The target is the bacterial ribonuclease P protein component.

Target sequence: MSPAAGKPPVPGSRHTLPKSERIRRRSEFSALFESGRRIHTGSLTVILGRNPSGTRRLGLVVGRRVAKTAVRRNRMKRLLREFFRLNKHRLPASQDILIVARKDFSSMKCQDLCGELEKALAGRMKA

Starting nanobody, numbered sequentially along the chain: QVQLVESGGGSVQAGGSLRLSCAASGYTDLLFAAGWFRQAPGKEREGVAALNIDDGSTYYADSVKGRFTVSLDNAKNTVYLQMNSLKPEDTALYYCAAGHFTVGPDFRESDFNYWGQGTQVTVSA

A model of the two together, with the target as the first chain:
Amino acid sequence: MSPAAGKPPVPGSRHTLPKSERIRRRSEFSALFESGRRIHTGSLTVILGRNPSGTRRLGLVVGRRVAKTAVRRNRMKRLLREFFRLNKHRLPASQDILIVARKDFSSMKCQDLCGELEKALAGRMKA
Amino acid sequence: QVQLVESGGGSVQAGGSLRLSCAASGYTDLLFAAGWFRQAPGKEREGVAALNIDDGSTYYADSVKGRFTVSLDNAKNTVYLQMNSLKPEDTALYYCAAGHFTVGPDFRESDFNYWGQGTQVTVSA
């Protein structure tokens, strides 16, 4: 159970990540919230931690308090998943990245959101 | 980290009112639930009220419905418990709690990650 998303996306959607690349368990989210390295941006709170699986994994928190419609929330999640898909090879092995939306960025262009994430992760990603 | 500090406790005569406050500090944008619990002498701690921070829904123990109201001031990162028509049975140490996941009507202690130290409420006959 998570605050906004509650439920996983429909299986087989191009917007889903394989299970090995998702932070899925409540205990894993809790550990990141409690002890992860936090980076605060205008649109996002990014939380970094290690995992035992050897993969790069993504978790998303996009709540109703930042975007009222499911269409907007899904668009925001899609933007974040695309960033991860294109950039995960640049993260250290065994890296968890949890991204919490702070505002509605559903209308933001991909390049602008990606730029915000690049700045937030400067020094923590390979070029 | 998140820290919670309660205030507003005190003594009041039956039928009176008190307003408890719970100020949150630290990384509060990661919180999605707030709640109030109480423990009377010799009793187990029990849930009083809870709030789903994501959608604003509120939940109450049957013993306080219609008398207590939980609310949130997002700008101040503060949760309130307005307690009206107080009874001697409401005498207890009241705890504020906060958690990373939303809650529903069956909220319980295990739903919350952070706890205040408590504020005493005493209701005399």

Structures and binding effects are all predictions from computation, with no experimental measurement behind them.

The first trial changed the binder's I to L at position 53, in CDR2, and F to W at position 107, in CDR3. I53 had rested against target R65, while F107 had no lasting contact with the target. Predicted binding was improved, and this design became the running best. L53 only grazed R65 and W107 stayed clear of the target, but binder L30 gained a contact with target T45. These small shifts do not clearly explain the gain, and neither mutation can be credited alone.

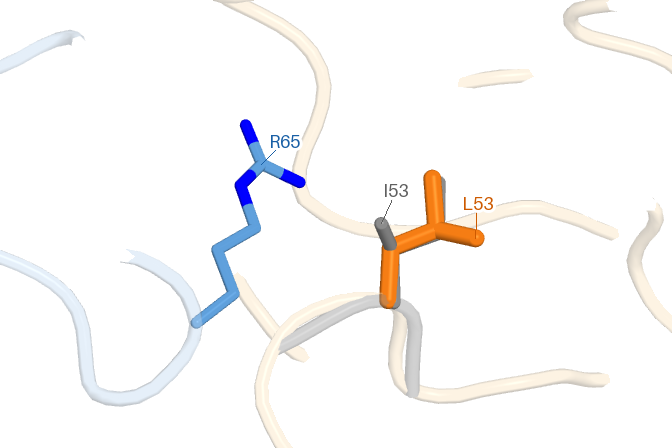
I to L at position 53 beside target R65, with the old side chain gray, the new one orange and target residues blue. Throughout, dashed lines are the polar contacts of just the one model drawn; a bond that most other predictions lack is treated as absent in the text.

The second trial made D to L at position 55, in CDR2, and F to Y at position 101, in CDR3. D55 had brushed target R64, and F101 had lain against target M1, R26 and F29. Predicted binding was much weaker, and the pair was dropped. The complex could not be modelled reliably, so no new contacts could be read. Removing an acid near an arginine may have been costly, as may adding a hydroxyl to a well-seated ring.

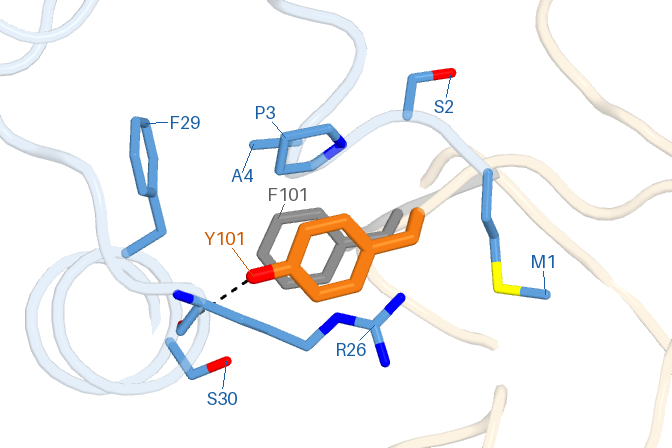
F to Y at position 101, with target M1, R26, F29 and S30 among its surroundings.

Next came L to G at position 30, in CDR1, with F to Q at position 101. L30 had sat among target F33, T45, I47 and V100, and F101 against M1, R26 and F29. The combination was predicted to be very harmful, and no dependable placement of the binder emerged. Glycine has no side chain and glutamine is polar, so the design probably lost two hydrophobic anchors at once.

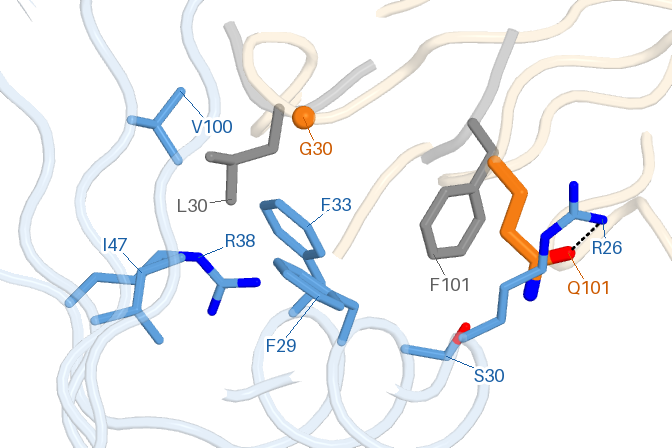
F to Q at position 101 and L to G at position 30, near target R26, F29, F33, I47 and V100.

The fourth trial paired F to R at position 101 with Y to P at position 114, both in CDR3. F101 had its contacts with target M1, R26 and F29, whereas Y114 only skimmed target F33. Predicted binding was reduced. R101 still met R26, now bringing positive charges together, and no longer touched M1 or F29; P114 had no stable contact. Binder Y27 reached target H40 and binder D29 formed a salt bridge with target R102, but repulsion and the loss of the aromatic ring plausibly outweighed these additions.

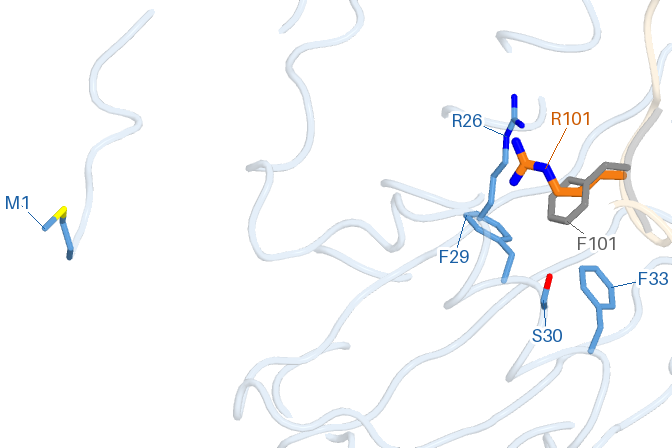
F to R at position 101, among target M1, R26, F29, S30 and F33.

In the fifth trial, the mutations were F to W at position 32, in CDR1, and D to N at position 54, in CDR2. F32 had leaned on target V61 and R65. D54 had fitted against target G63 and R64, hydrogen-bonding to the backbone of R64 and R65. Predicted binding fell sharply. W32 kept the old ring's partners and extended to G63, while N54 held on to R64 alone, and binder L30 lost target T45. A carboxylate suits backbone NH groups in a basic region, so the neutral amide may have gripped less well; the larger ring may also have crowded it.

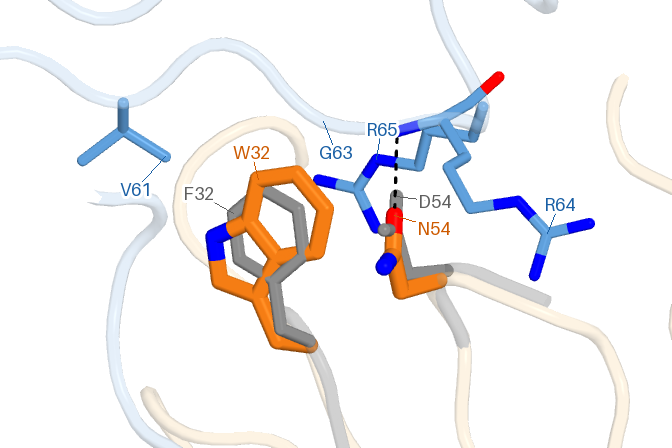
D to N at position 54 and F to W at position 32, beside target V61, G63, R64 and R65.

The sixth trial introduced Y to W at position 27, in CDR1, and L to R at position 53. Y27 had lain along target R38, and L53 had been in faint contact with target R65. The outcome was far weaker predicted binding. W27 spread across target R38, H40 and T45, and binder D29 made a salt bridge with target R102, but R53 pressed its positive charge close to R65. That repulsion was a likely cause, although the bulkier W27 could have contributed despite its broader contact.

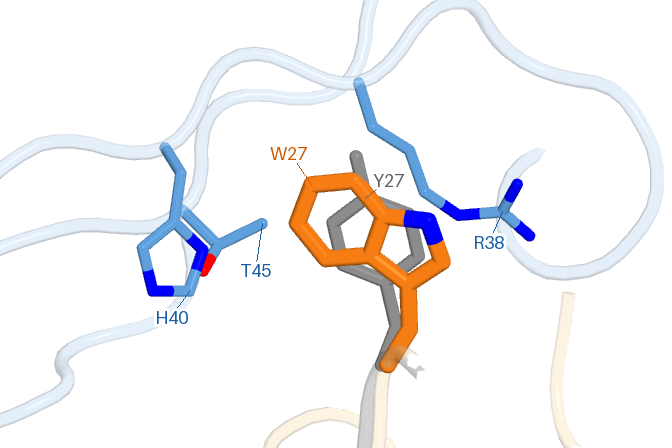
Y to W at position 27, next to target R38, H40 and T45.

The seventh trial combined L to I at position 30 with F to Y at position 101. The leucine had touched target F33, T45, I47 and V100, and the phenylalanine target M1, R26 and F29. Though chemically conservative, the pair was predicted to be harmful. I30 retained only F33. Y101 moved away from M1 and F29 toward target S2 and P3, stayed against R26 and hydrogen-bonded to its backbone. Elsewhere, binder Y27, F32 and H100 picked up target H40, A4 and E34 respectively, while binder N113 lost its hydrogen bond to E34. Shape seemed to matter as well as hydrophobicity: isoleucine branches nearer the backbone and may not reach as deeply as leucine.

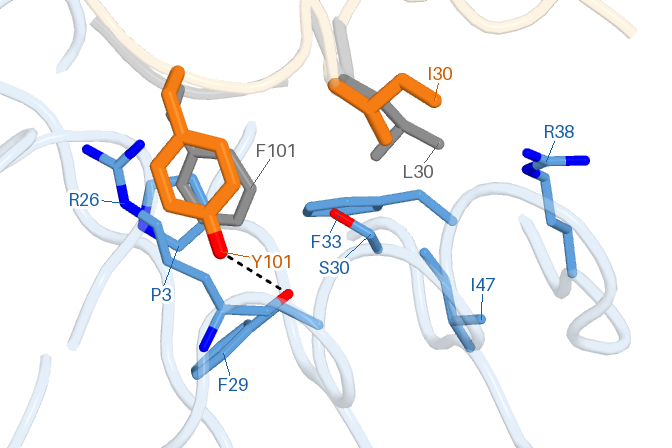
F to Y at position 101 and L to I at position 30, with target P3, R26, F29, F33 and I47 nearby.

Y to Q at position 27 and D to E at position 55 made up the eighth trial. Y27 had rested on target R38, and D55 had scarcely reached target R64. Predicted binding was weaker, leaving the running best in place. Q27 still touched R38, and the longer E55 settled against R64 in a salt bridge. Binder L30 also reached R38, while binder N113 lost its hydrogen bond to target E34. An exposed salt bridge competes with water and may have been worth less than a flat ring lying along an arginine.

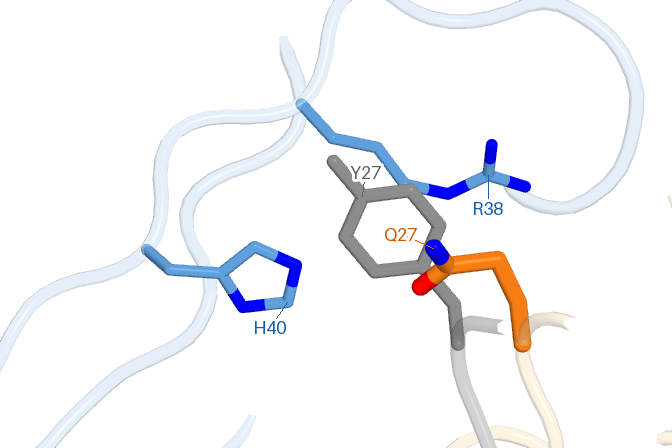
Y to Q at position 27, near target R38 and H40.

The ninth trial changed T to E at position 28 and F to L at position 32, both in CDR1. T28 had just brushed target R65, and F32 had been seated against target V61 and R65. Predicted binding was greatly reduced. E28 found no lasting partner, L32 merely grazed V61, and binder D29 lost its hydrogen bond to target T45. Leucine probably lacked the reach and flat face needed to span V61 and R65, and the added acid offered no visible compensation.

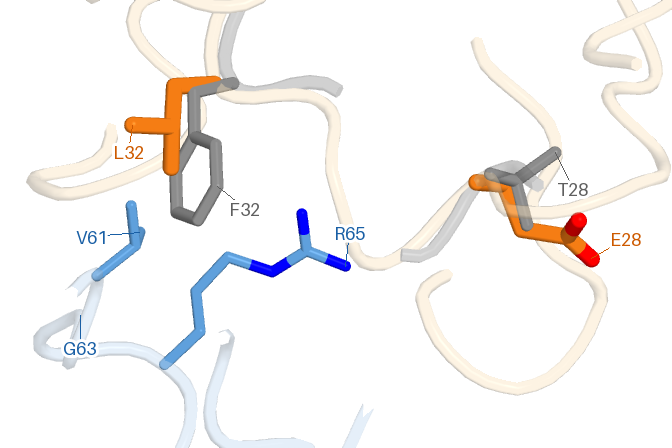
F to L at position 32 and T to E at position 28, with target V61, G63 and R65.

The tenth trial tested L to H at position 53 together with F to M at position 101. L53 had sat at the edge of target R65, and F101 against target M1, R26 and F29. These mutations were predicted to be severely harmful, and the binder's position became too uncertain to assign contacts. Flexible methionine may have been a poor substitute for a rigid ring, though the histidine's share of the loss is unknown.

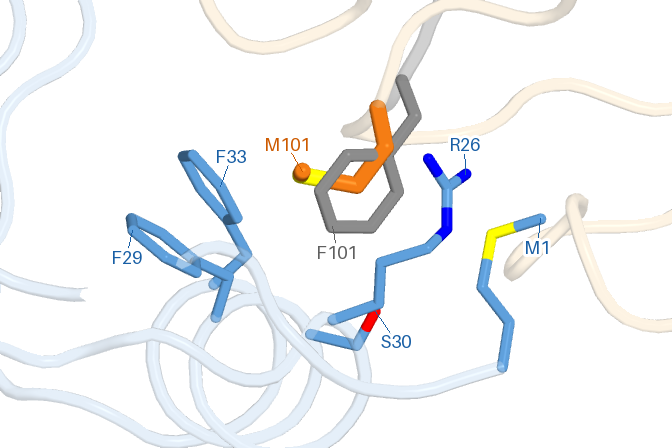
F to M at position 101, surrounded by target M1, R26, F29, S30 and F33.

The eleventh trial made L to Y at position 53 and D to K at position 55, where the old residues had lightly touched target R65 and R64 respectively. Predicted binding was reduced. Y53 lay against R65, while K55 remained marginal to R64. Binder N74 gained a hydrogen bond to R65 and binder Y27 reached target H40. However, binder D29 lost its backbone hydrogen bond to R65, F32 lost R65 too, and D54 lost target G63. The larger ring may have displaced R65 from its partners, and reversing the charge near R64 was probably unfavorable as well.

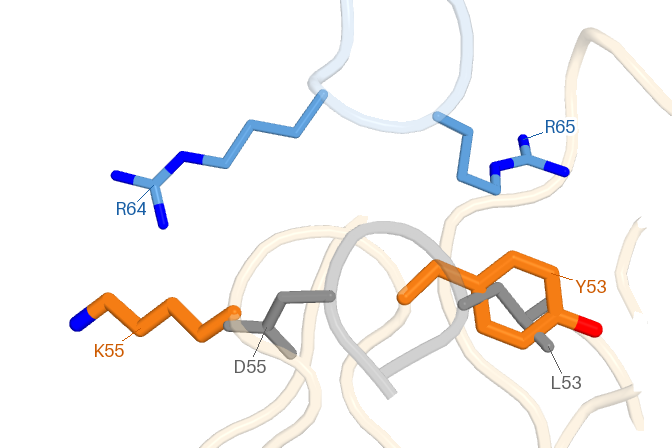
L to Y at position 53 and D to K at position 55, beside target R64 and R65.

In the twelfth trial, the binder received Y to R at position 27 and L to R at position 30. Y27 had contacted target R38, and L30 the patch formed by target F33, T45, I47 and V100. Predicted binding was much weaker, with no trustworthy model of the complex. The likely difficulty was placing one positive charge beside R38 and another on a largely nonpolar surface.

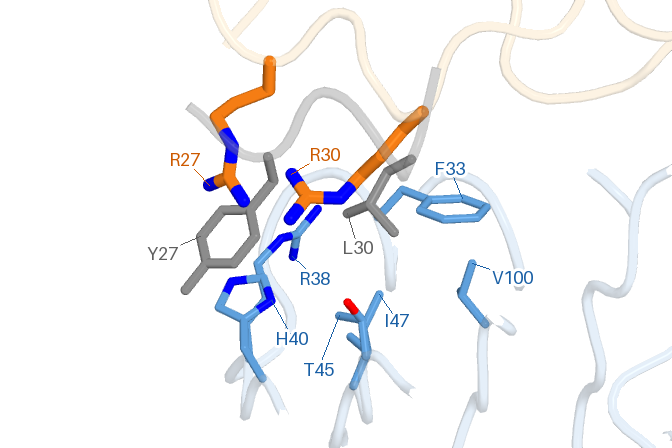
L to R at position 30 and Y to R at position 27, near target F33, R38, H40, T45, I47 and V100.

The thirteenth trial joined L to G at position 30 with F to L at position 32. L30 had covered target F33, T45, I47 and V100, and F32 had bridged target V61 and R65. A large drop in predicted binding followed. G30 only skimmed F33, V61 and V100, and L32 hardly met V61. Binder D29 and D54 lost their backbone-mediated hydrogen bonds to R65, and D54 lost target G63, although binder Y27 gained target H40 and D29 a salt bridge with target R102. Shrinking the hydrophobic side chains apparently loosened the neighboring polar contacts too.

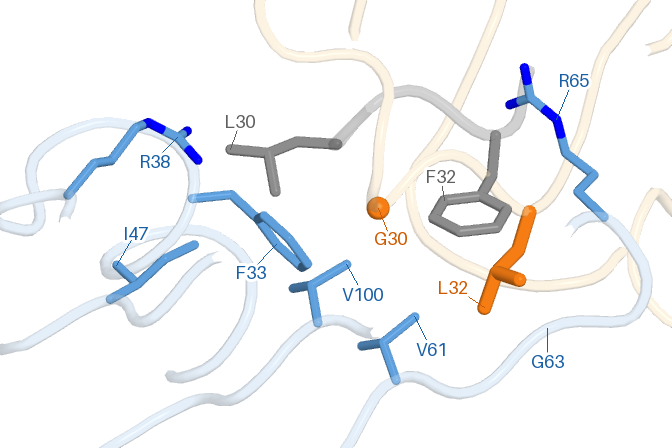
L to G at position 30 and F to L at position 32, among target F33, I47, V61, R65 and V100.

The fourteenth trial brought L to Y at position 31, in CDR1, and N to A at position 113, in CDR3. L31 had hydrogen-bonded through its backbone to target R65, and N113 had hydrogen-bonded to target E34. Predicted binding was stronger, and this design became the running best. Y31 preserved the backbone bond, A113 only brushed E34, and binder Y27 and L30 gained target H40 and R38 respectively. CDR1 may have seated more closely, but the effects of the two mutations could not be separated. The hydrogen bond to E34 appeared dispensable.

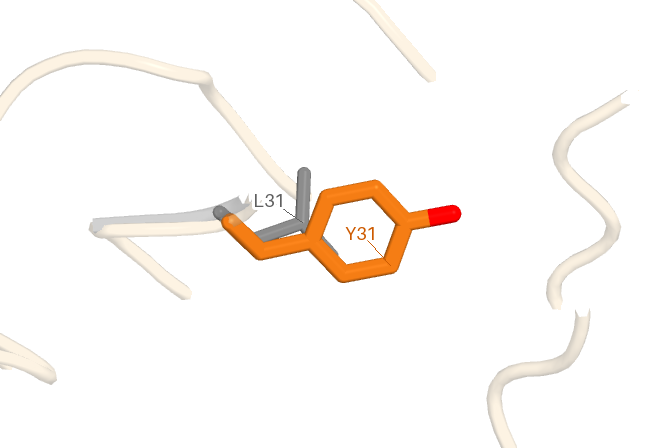
L to Y at position 31, with no target residue close enough to be drawn.

The fifteenth trial changed D to Y at position 29, in CDR1, and D to N at position 106, in CDR3. D29 had hydrogen-bonded to target T45, made a backbone hydrogen bond to target R65 and touched target R102; D106 had no stable contact. Predicted binding was essentially unchanged, and the running best was kept. Y29 lost the bond to R65 but hydrogen-bonded to T45 and lay against T45 and R102, while N106 remained out of contact. Binder F32 gained target G63 and F101 gained target S30, whereas Y27 lost target R38 and L30 lost both F33 and R38. The gains and losses seem to have balanced.

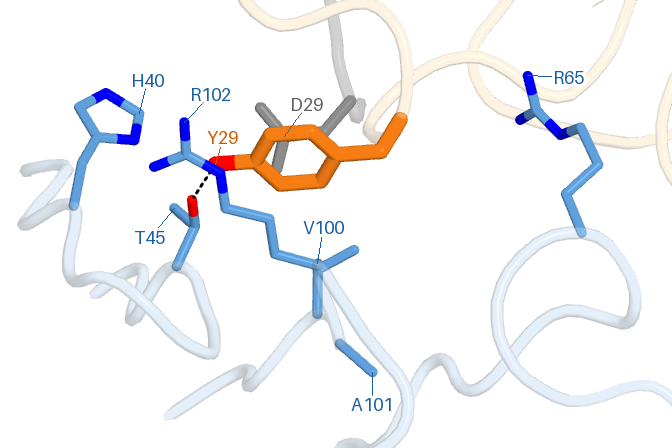
D to Y at position 29, with target T45, R65 and R102 among its neighbors.

The best design overall came from the fourteenth trial, carrying I to L at position 53, F to W at position 107, L to Y at position 31 and N to A at position 113. Its predicted binding was much stronger than that of the starting nanobody, and its interface was modelled with confidence.

Final sequence: QVQLVESGGGSVQAGGSLRLSCAASGYTDLYFAAGWFRQAPGKEREGVAALNLDDGSTYYADSVKGRFTVSLDNAKNTVYLQMNSLKPEDTALYYCAAGHFTVGPDWRESDFAYWGQGTQVTVSA

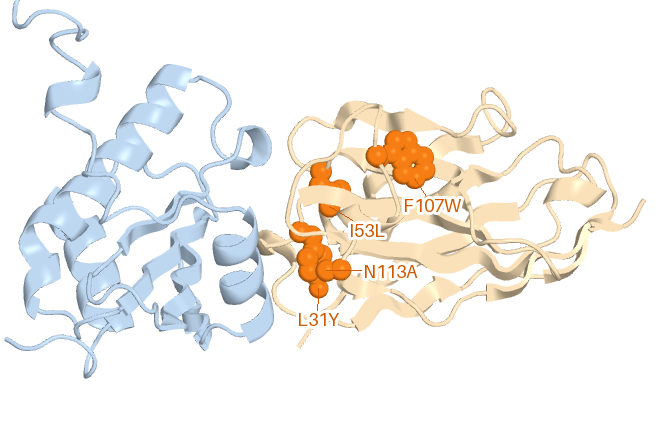
The final complex, with the target pale blue, the binder pale orange and the side chains that differ from the start as orange spheres.

For this target, the predictions favored a binder with closely fitting hydrophobic side chains: leucine at position 30 against target F33, T45, I47 and V100, phenylalanine at 32 against V61 and R65, and phenylalanine at 101 against R26 and F29. Around these, they favored tyrosine at 27 beside target R38 and H40, and aspartate at 54 bonding to the backbone of R64 and R65. The binder's backbone at 29 and 31 also held R65, while H100 touched target F33 and D111 formed a salt bridge with target R26. Position 29 accepted aspartate or tyrosine, both bonding to target T45, and position 53 did best with a modest aliphatic side chain.

Because mutations came in pairs, these preferences are inferences. The predictions argued against positive charges near the target's arginines, and against even conservative replacements at 30, 32 and 101. Extra contacts or salt bridges did not by themselves ensure stronger predicted binding; the gains came from changing peripheral side chains while leaving the anchors intact.